# Side-chain requirements for a minibinder to a pentatricopeptide repeat protein

The site on this pentatricopeptide repeat-containing protein from Rotaria poses a problem of mixed chemistry. Its helices display aromatic and aliphatic side chains beside charged and amide groups, so a binder must bury the nonpolar surface while leaving the polar groups either hydrated or paired. All structures and mutational effects described here come from computation, not from experiment.

Target sequence, possibly a single domain of the protein: MSEEALDLFEQMHLNLNNITYSIVFNACAQLANDRAMKIGKQLLDEMPNNYRNDNTVLNSAIHMLMKFGDVQGAERIFNLIKKKDIITYGAMMKGNFY

Starting minibinder, 84 residues: LSRRKRRRIFRYLREMAAAEDIDAGVASDIIERVERAFDRAEGTPNPGERLARIFDEFLEEIEVLARRQRRRRRRRRRRRRRRR

Initially, binder helix 1 lays I9, Y12, L13 and M16 around target M93, while helix 3 runs from target F97 past K94 to I86. Each design mutates the working design, meaning the best binder found up to that point.

## Helices 1 and 3 along the target surface

The first design combines M16L and A52R, and its predicted affinity is essentially unchanged. In helix 1, leucine keeps the methionine's contacts with target I86 and Y89 but not M93, which also loses contact with binder I9. In helix 3, arginine rests against target F97 as alanine does. The starting sequence remains the working design.

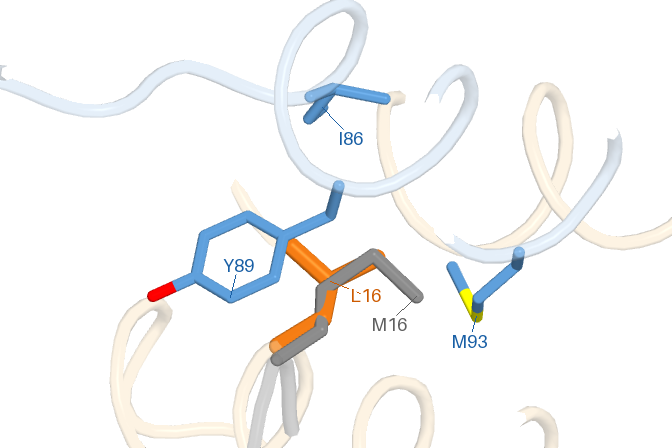
M16L beside target I86, Y89 and M93, with the old binder superimposed on the new pose, the old side chain gray, the new one orange and target residues blue. In every panel, a dashed line is a polar contact in that particular model; the description keeps to bonds found in a majority of the models.

D56G is predicted to destabilize the complex. The helix 3 aspartate forms a salt bridge with target K94, which glycine cannot supply. The mutant cannot be placed reliably, but the lost charge pair and glycine's low helix propensity are both plausible causes.

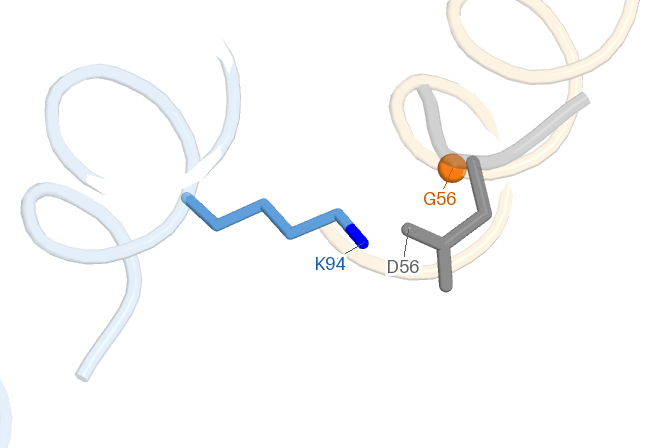
D56G beside target K94.

A52R alone leaves predicted binding about the same and is not retained. Both residues touch target F97, presumably because the nonpolar base of the arginine side chain can stand in for the alanine methyl group.

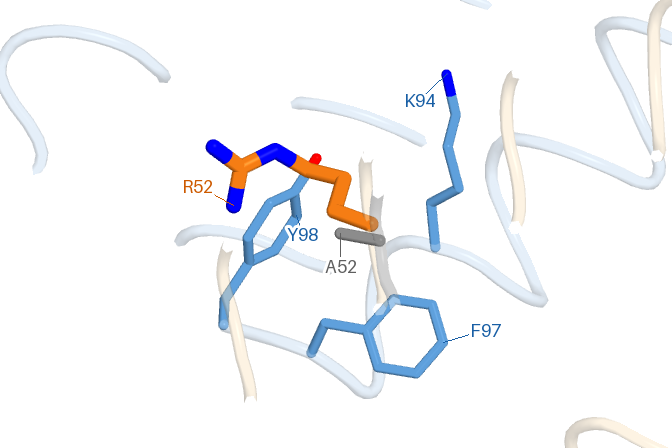
A52R with target K94, F97 and Y98.

With E63A, further along helix 3, the predicted stability of the complex hardly moves. Glutamate lies against target I86, whereas alanine only grazes it. Binder L59 exchanges target K94 for I86, and binder E15 loses target Y89. An isoleucine offers a carboxylate no polar partner, which may explain why the charge is dispensable.

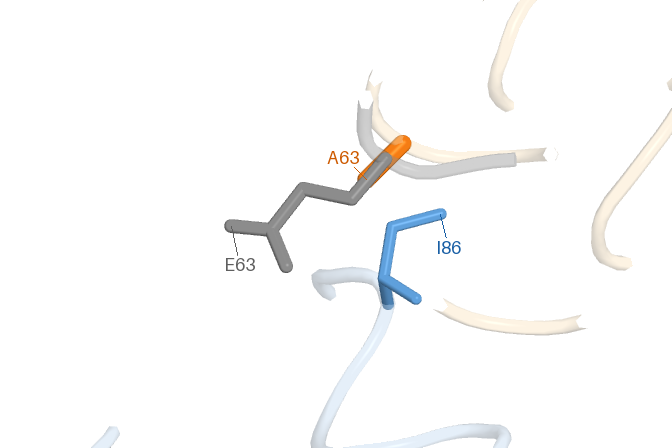
E63A next to target I86.

## The surface around target Y89 and I86

Together, K5L and Y12I are predicted to impair binding severely. In the working design, binder K5 touches target N96, and binder Y12 nestles among target F78, Y89, M92 and M93. A β-branched isoleucine probably covers this patch less well than a flat ring. However, the mutant's binding mode is uncertain, and the effects of the two helix 1 mutations cannot be separated.

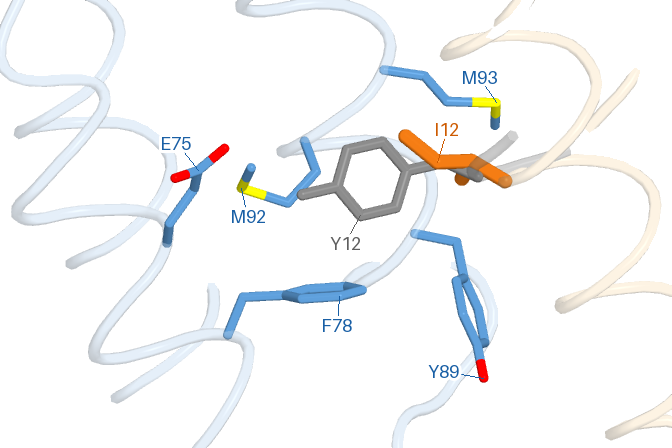
Y12I among target E75, F78, Y89, M92 and M93.

The A19L design is predicted to bind more weakly. The small helix 1 alanine sits against target Y89, and no dependable geometry emerges for leucine. Its branched, nonpolar end may be awkward to accommodate beside the ring.

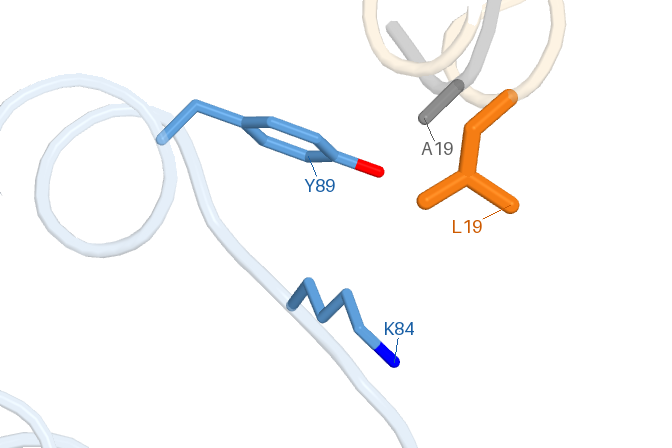
A19L near target K84 and Y89.

The charge reversal E63K has little effect on predicted affinity. Lysine meets target I86 as glutamate does, binder L59 again trades target K94 for I86, and binder A52 loses target F97. With glutamate, alanine and lysine all comparable, charge appears unimportant at this position.

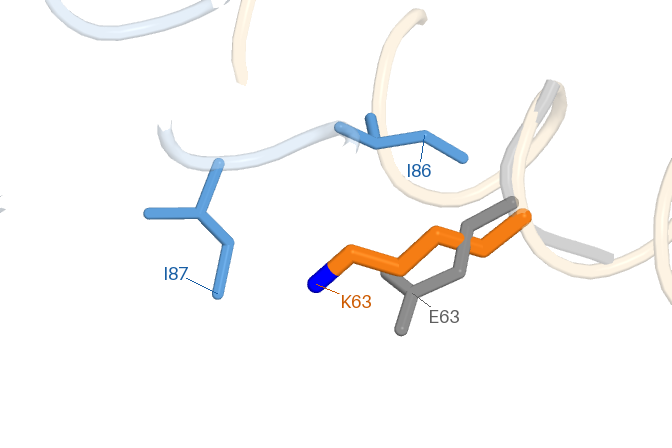
E63K with target I86 and I87.

For the combination of Y12N and D23P, predicted affinity is much lower. Asparagine is short and polar, a poor substitute for a ring lying against the target's aromatic residues and methionines. Binder D23 occupies a loop without persistent target contact, although proline could distort the backbone there. The modelled complex is unreliable, and either mutation may contribute.

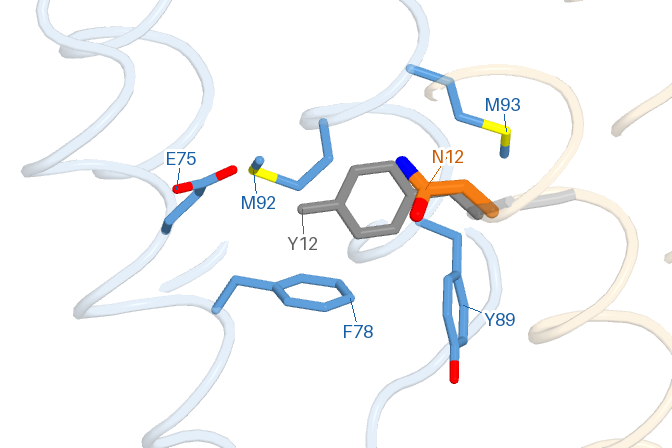
Y12N with target E75, F78, Y89, M92 and M93.

Y12H alone is predicted to impair binding. Histidine keeps a ring, but one smaller and more polar than that of the tyrosine spanning target F78, Y89, M92 and M93. Its placement is unresolved, yet this single mutation ties a loss directly to binder position 12. All three substitutions are consistent with a need for a broad aromatic surface, and the starting sequence is still the working design.

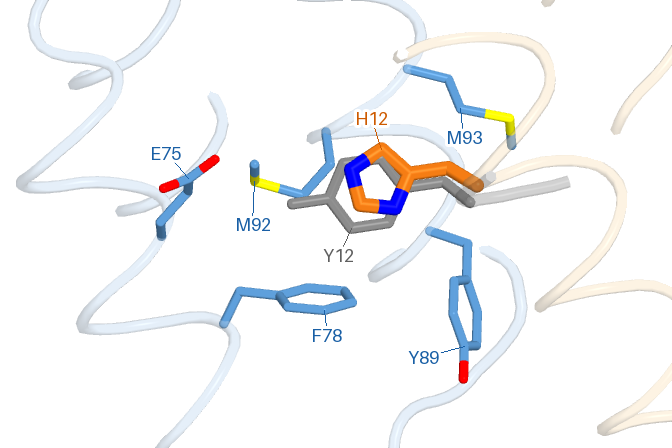
Y12H set against target E75, F78, Y89, M92 and M93.

## Target F97 and the helices facing it

F55L is predicted to stabilize the complex and enters the working design. In helix 3, phenylalanine contacts target M93, K94 and F97, while leucine keeps M93 and F97. Elsewhere, binder R11 gains a salt bridge and binder Y12 a hydrogen bond, both to target E75, and binder L59 reaches target I86. Binder M16, A19 and E20 lose their contacts with target M93, Y89 and I86, respectively. The smaller side chain may let the helices settle differently, so that the benefit arises from polar pairing away from the mutation.

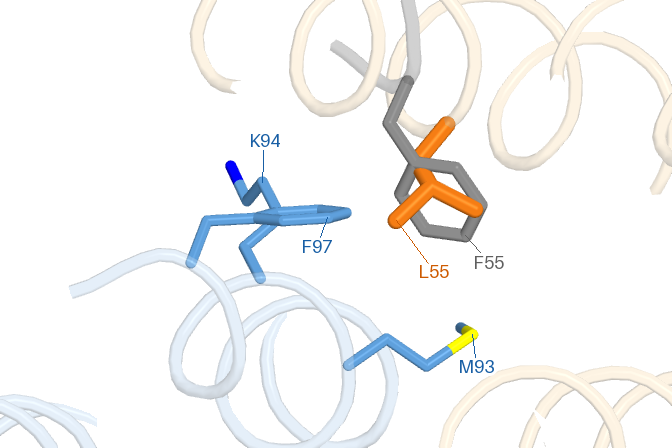
F55L facing target M93, K94 and F97.

On this background, A52R again makes no appreciable difference to predicted binding and is set aside. Contact with target F97 persists. Binder L55 and L59 gain target K94 and G90, respectively, while binder D56 loses its packing against that lysine.

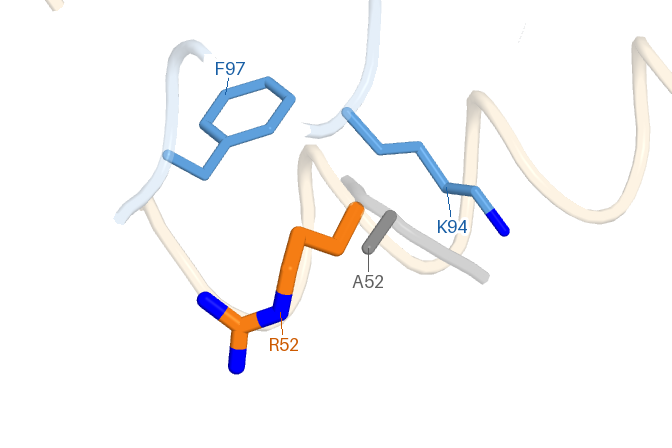
A52R beside target K94 and F97.

The design carrying M16L and L51S is predicted to bind more tightly, and both mutations are carried forward. Leucine at binder position 16 preserves contact with target I86 and Y89, and serine in helix 3 still touches target F97. Binder A19 regains target Y89, binder L55 exchanges target F97 for K94, and binder D56 loses its packing against that lysine. These contacts do not clearly explain the gain. M16L belonged to a neutral pair earlier, but on another background, so neither mutation can be credited alone.

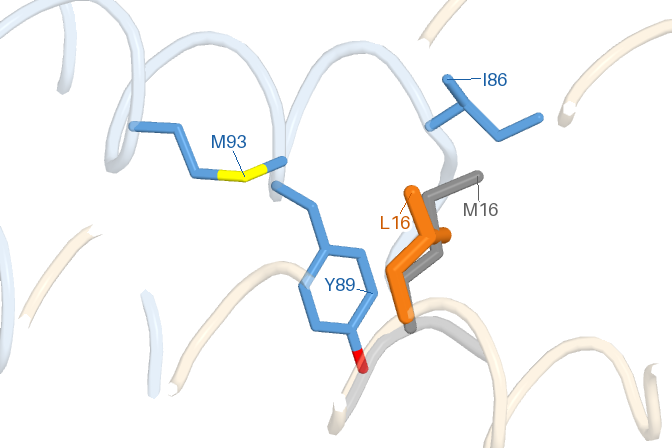
M16L alongside target I86, Y89 and M93.

## The periphery of the interface

R80S leaves predicted affinity much as it is and is not adopted. Near the binder's C-terminus, neither arginine nor serine makes lasting contact with the target. Binder L55 recovers target F97, without evident benefit.

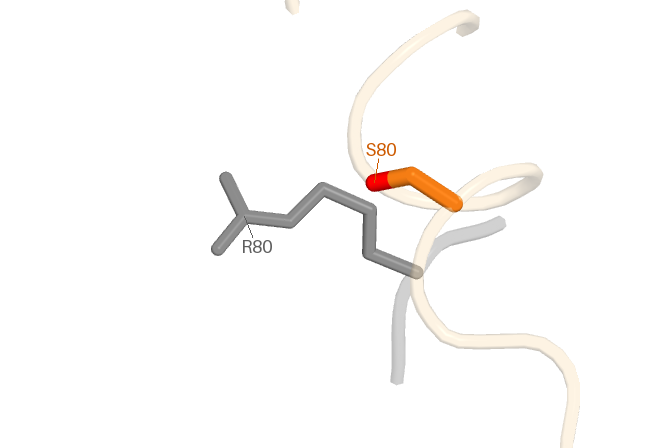
R80S, with the old binder overlaid on the new pose and no target residue near enough to show.

Pairing A19Q with F38L is predicted to be roughly neutral, so the working design stands. Glutamine keeps the alanine's contact with target Y89 and adds hydrogen bonds to that residue and to the backbone of target K84. In helix 2, leucine only brushes target F97, against which the phenylalanine rests, and binder A52 also loses this ring. A gain may offset a loss, although neither is isolated. Since glutamine is accommodated here, size alone is unlikely to explain the earlier result for A19L.

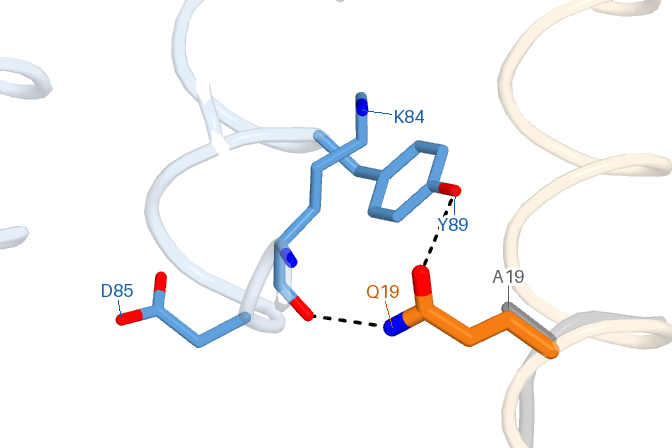
A19Q with target K84, D85 and Y89.

E15L with I62S is predicted to destabilize the complex greatly. Binder E15, in helix 1, only skims target F78 and Y89, and binder I62, in helix 3, lightly meets target I86. Neither replacement holds a steady contact, and the binder shifts on the target. Such marginal contacts hardly account for so large a loss. Serine might weaken the packing between the binder's own helices, but the responsibility of each mutation is unknown.

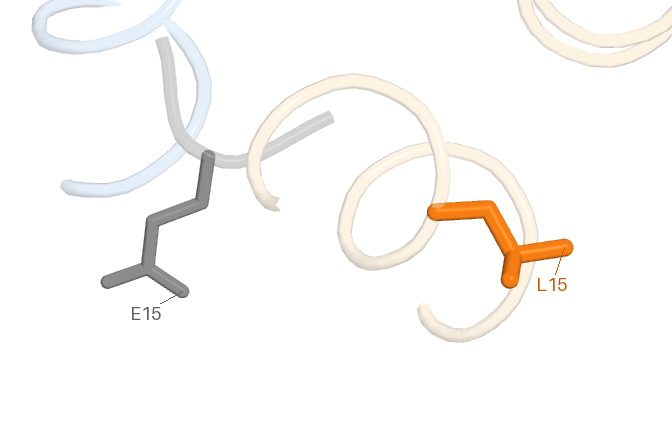
E15L, with the old binder superimposed on the new pose and no target residue within drawing range.

G48L is predicted to improve binding and is kept. Like glycine, leucine makes only glancing contact with target F97, but binder L55 now meets that ring and binder R8 adds packing against target N96. Leucine favors helical structure far more than glycine does, so it may act by steadying helix 3 rather than by covering more of the target.

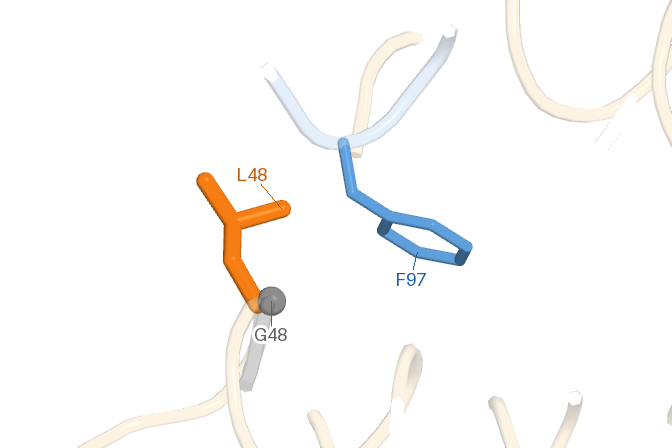
G48L near target F97.

## The interface as a whole

The best design carries M16L, G48L, L51S and F55L, and its predicted affinity is much higher than that of the starting binder.

Final sequence: LSRRKRRRIFRYLRELAAAEDIDAGVASDIIERVERAFDRAEGTPNPLERSARILDEFLEEIEVLARRQRRRRRRRRRRRRRRR

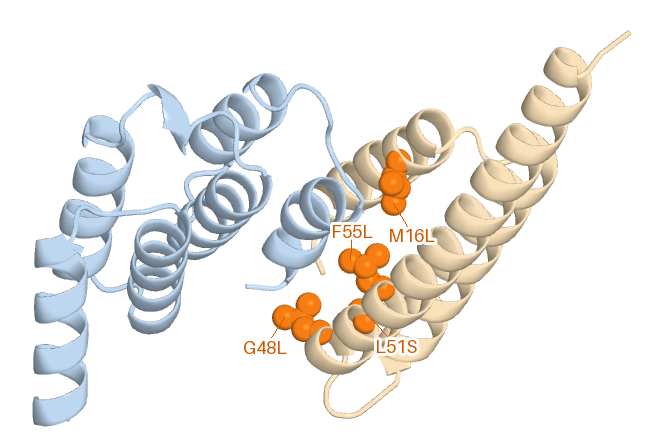
The final complex, with the target pale blue, the binder pale orange and side chains that differ from the start as orange spheres.

The predictions favor a binder that covers the target's nonpolar surface and pairs with the polar groups around it. Binder position 12 prefers tyrosine among the residues tried, with its ring on target F78, M92 and M93 and a hydrogen bond to target E75. Aliphatic side chains at binder positions 9, 13, 16, 55 and 59 cover the stretch from target I86 to F97, and leucine is preferred to phenylalanine at 55. Around them, binder D56 pairs with target K94, binder R11 with target E75, and binder R8 with target N96, although only the aspartate is probed by mutation.

The predictions also favor leucine over glycine at binder position 48, and leucine at 16 together with serine at 51, while positions 52, 63 and 80 tolerate the substitutions tried. They argue against replacing binder Y12 with a smaller residue, against glycine at 56 or leucine at 19, and against combining E15L with I62S.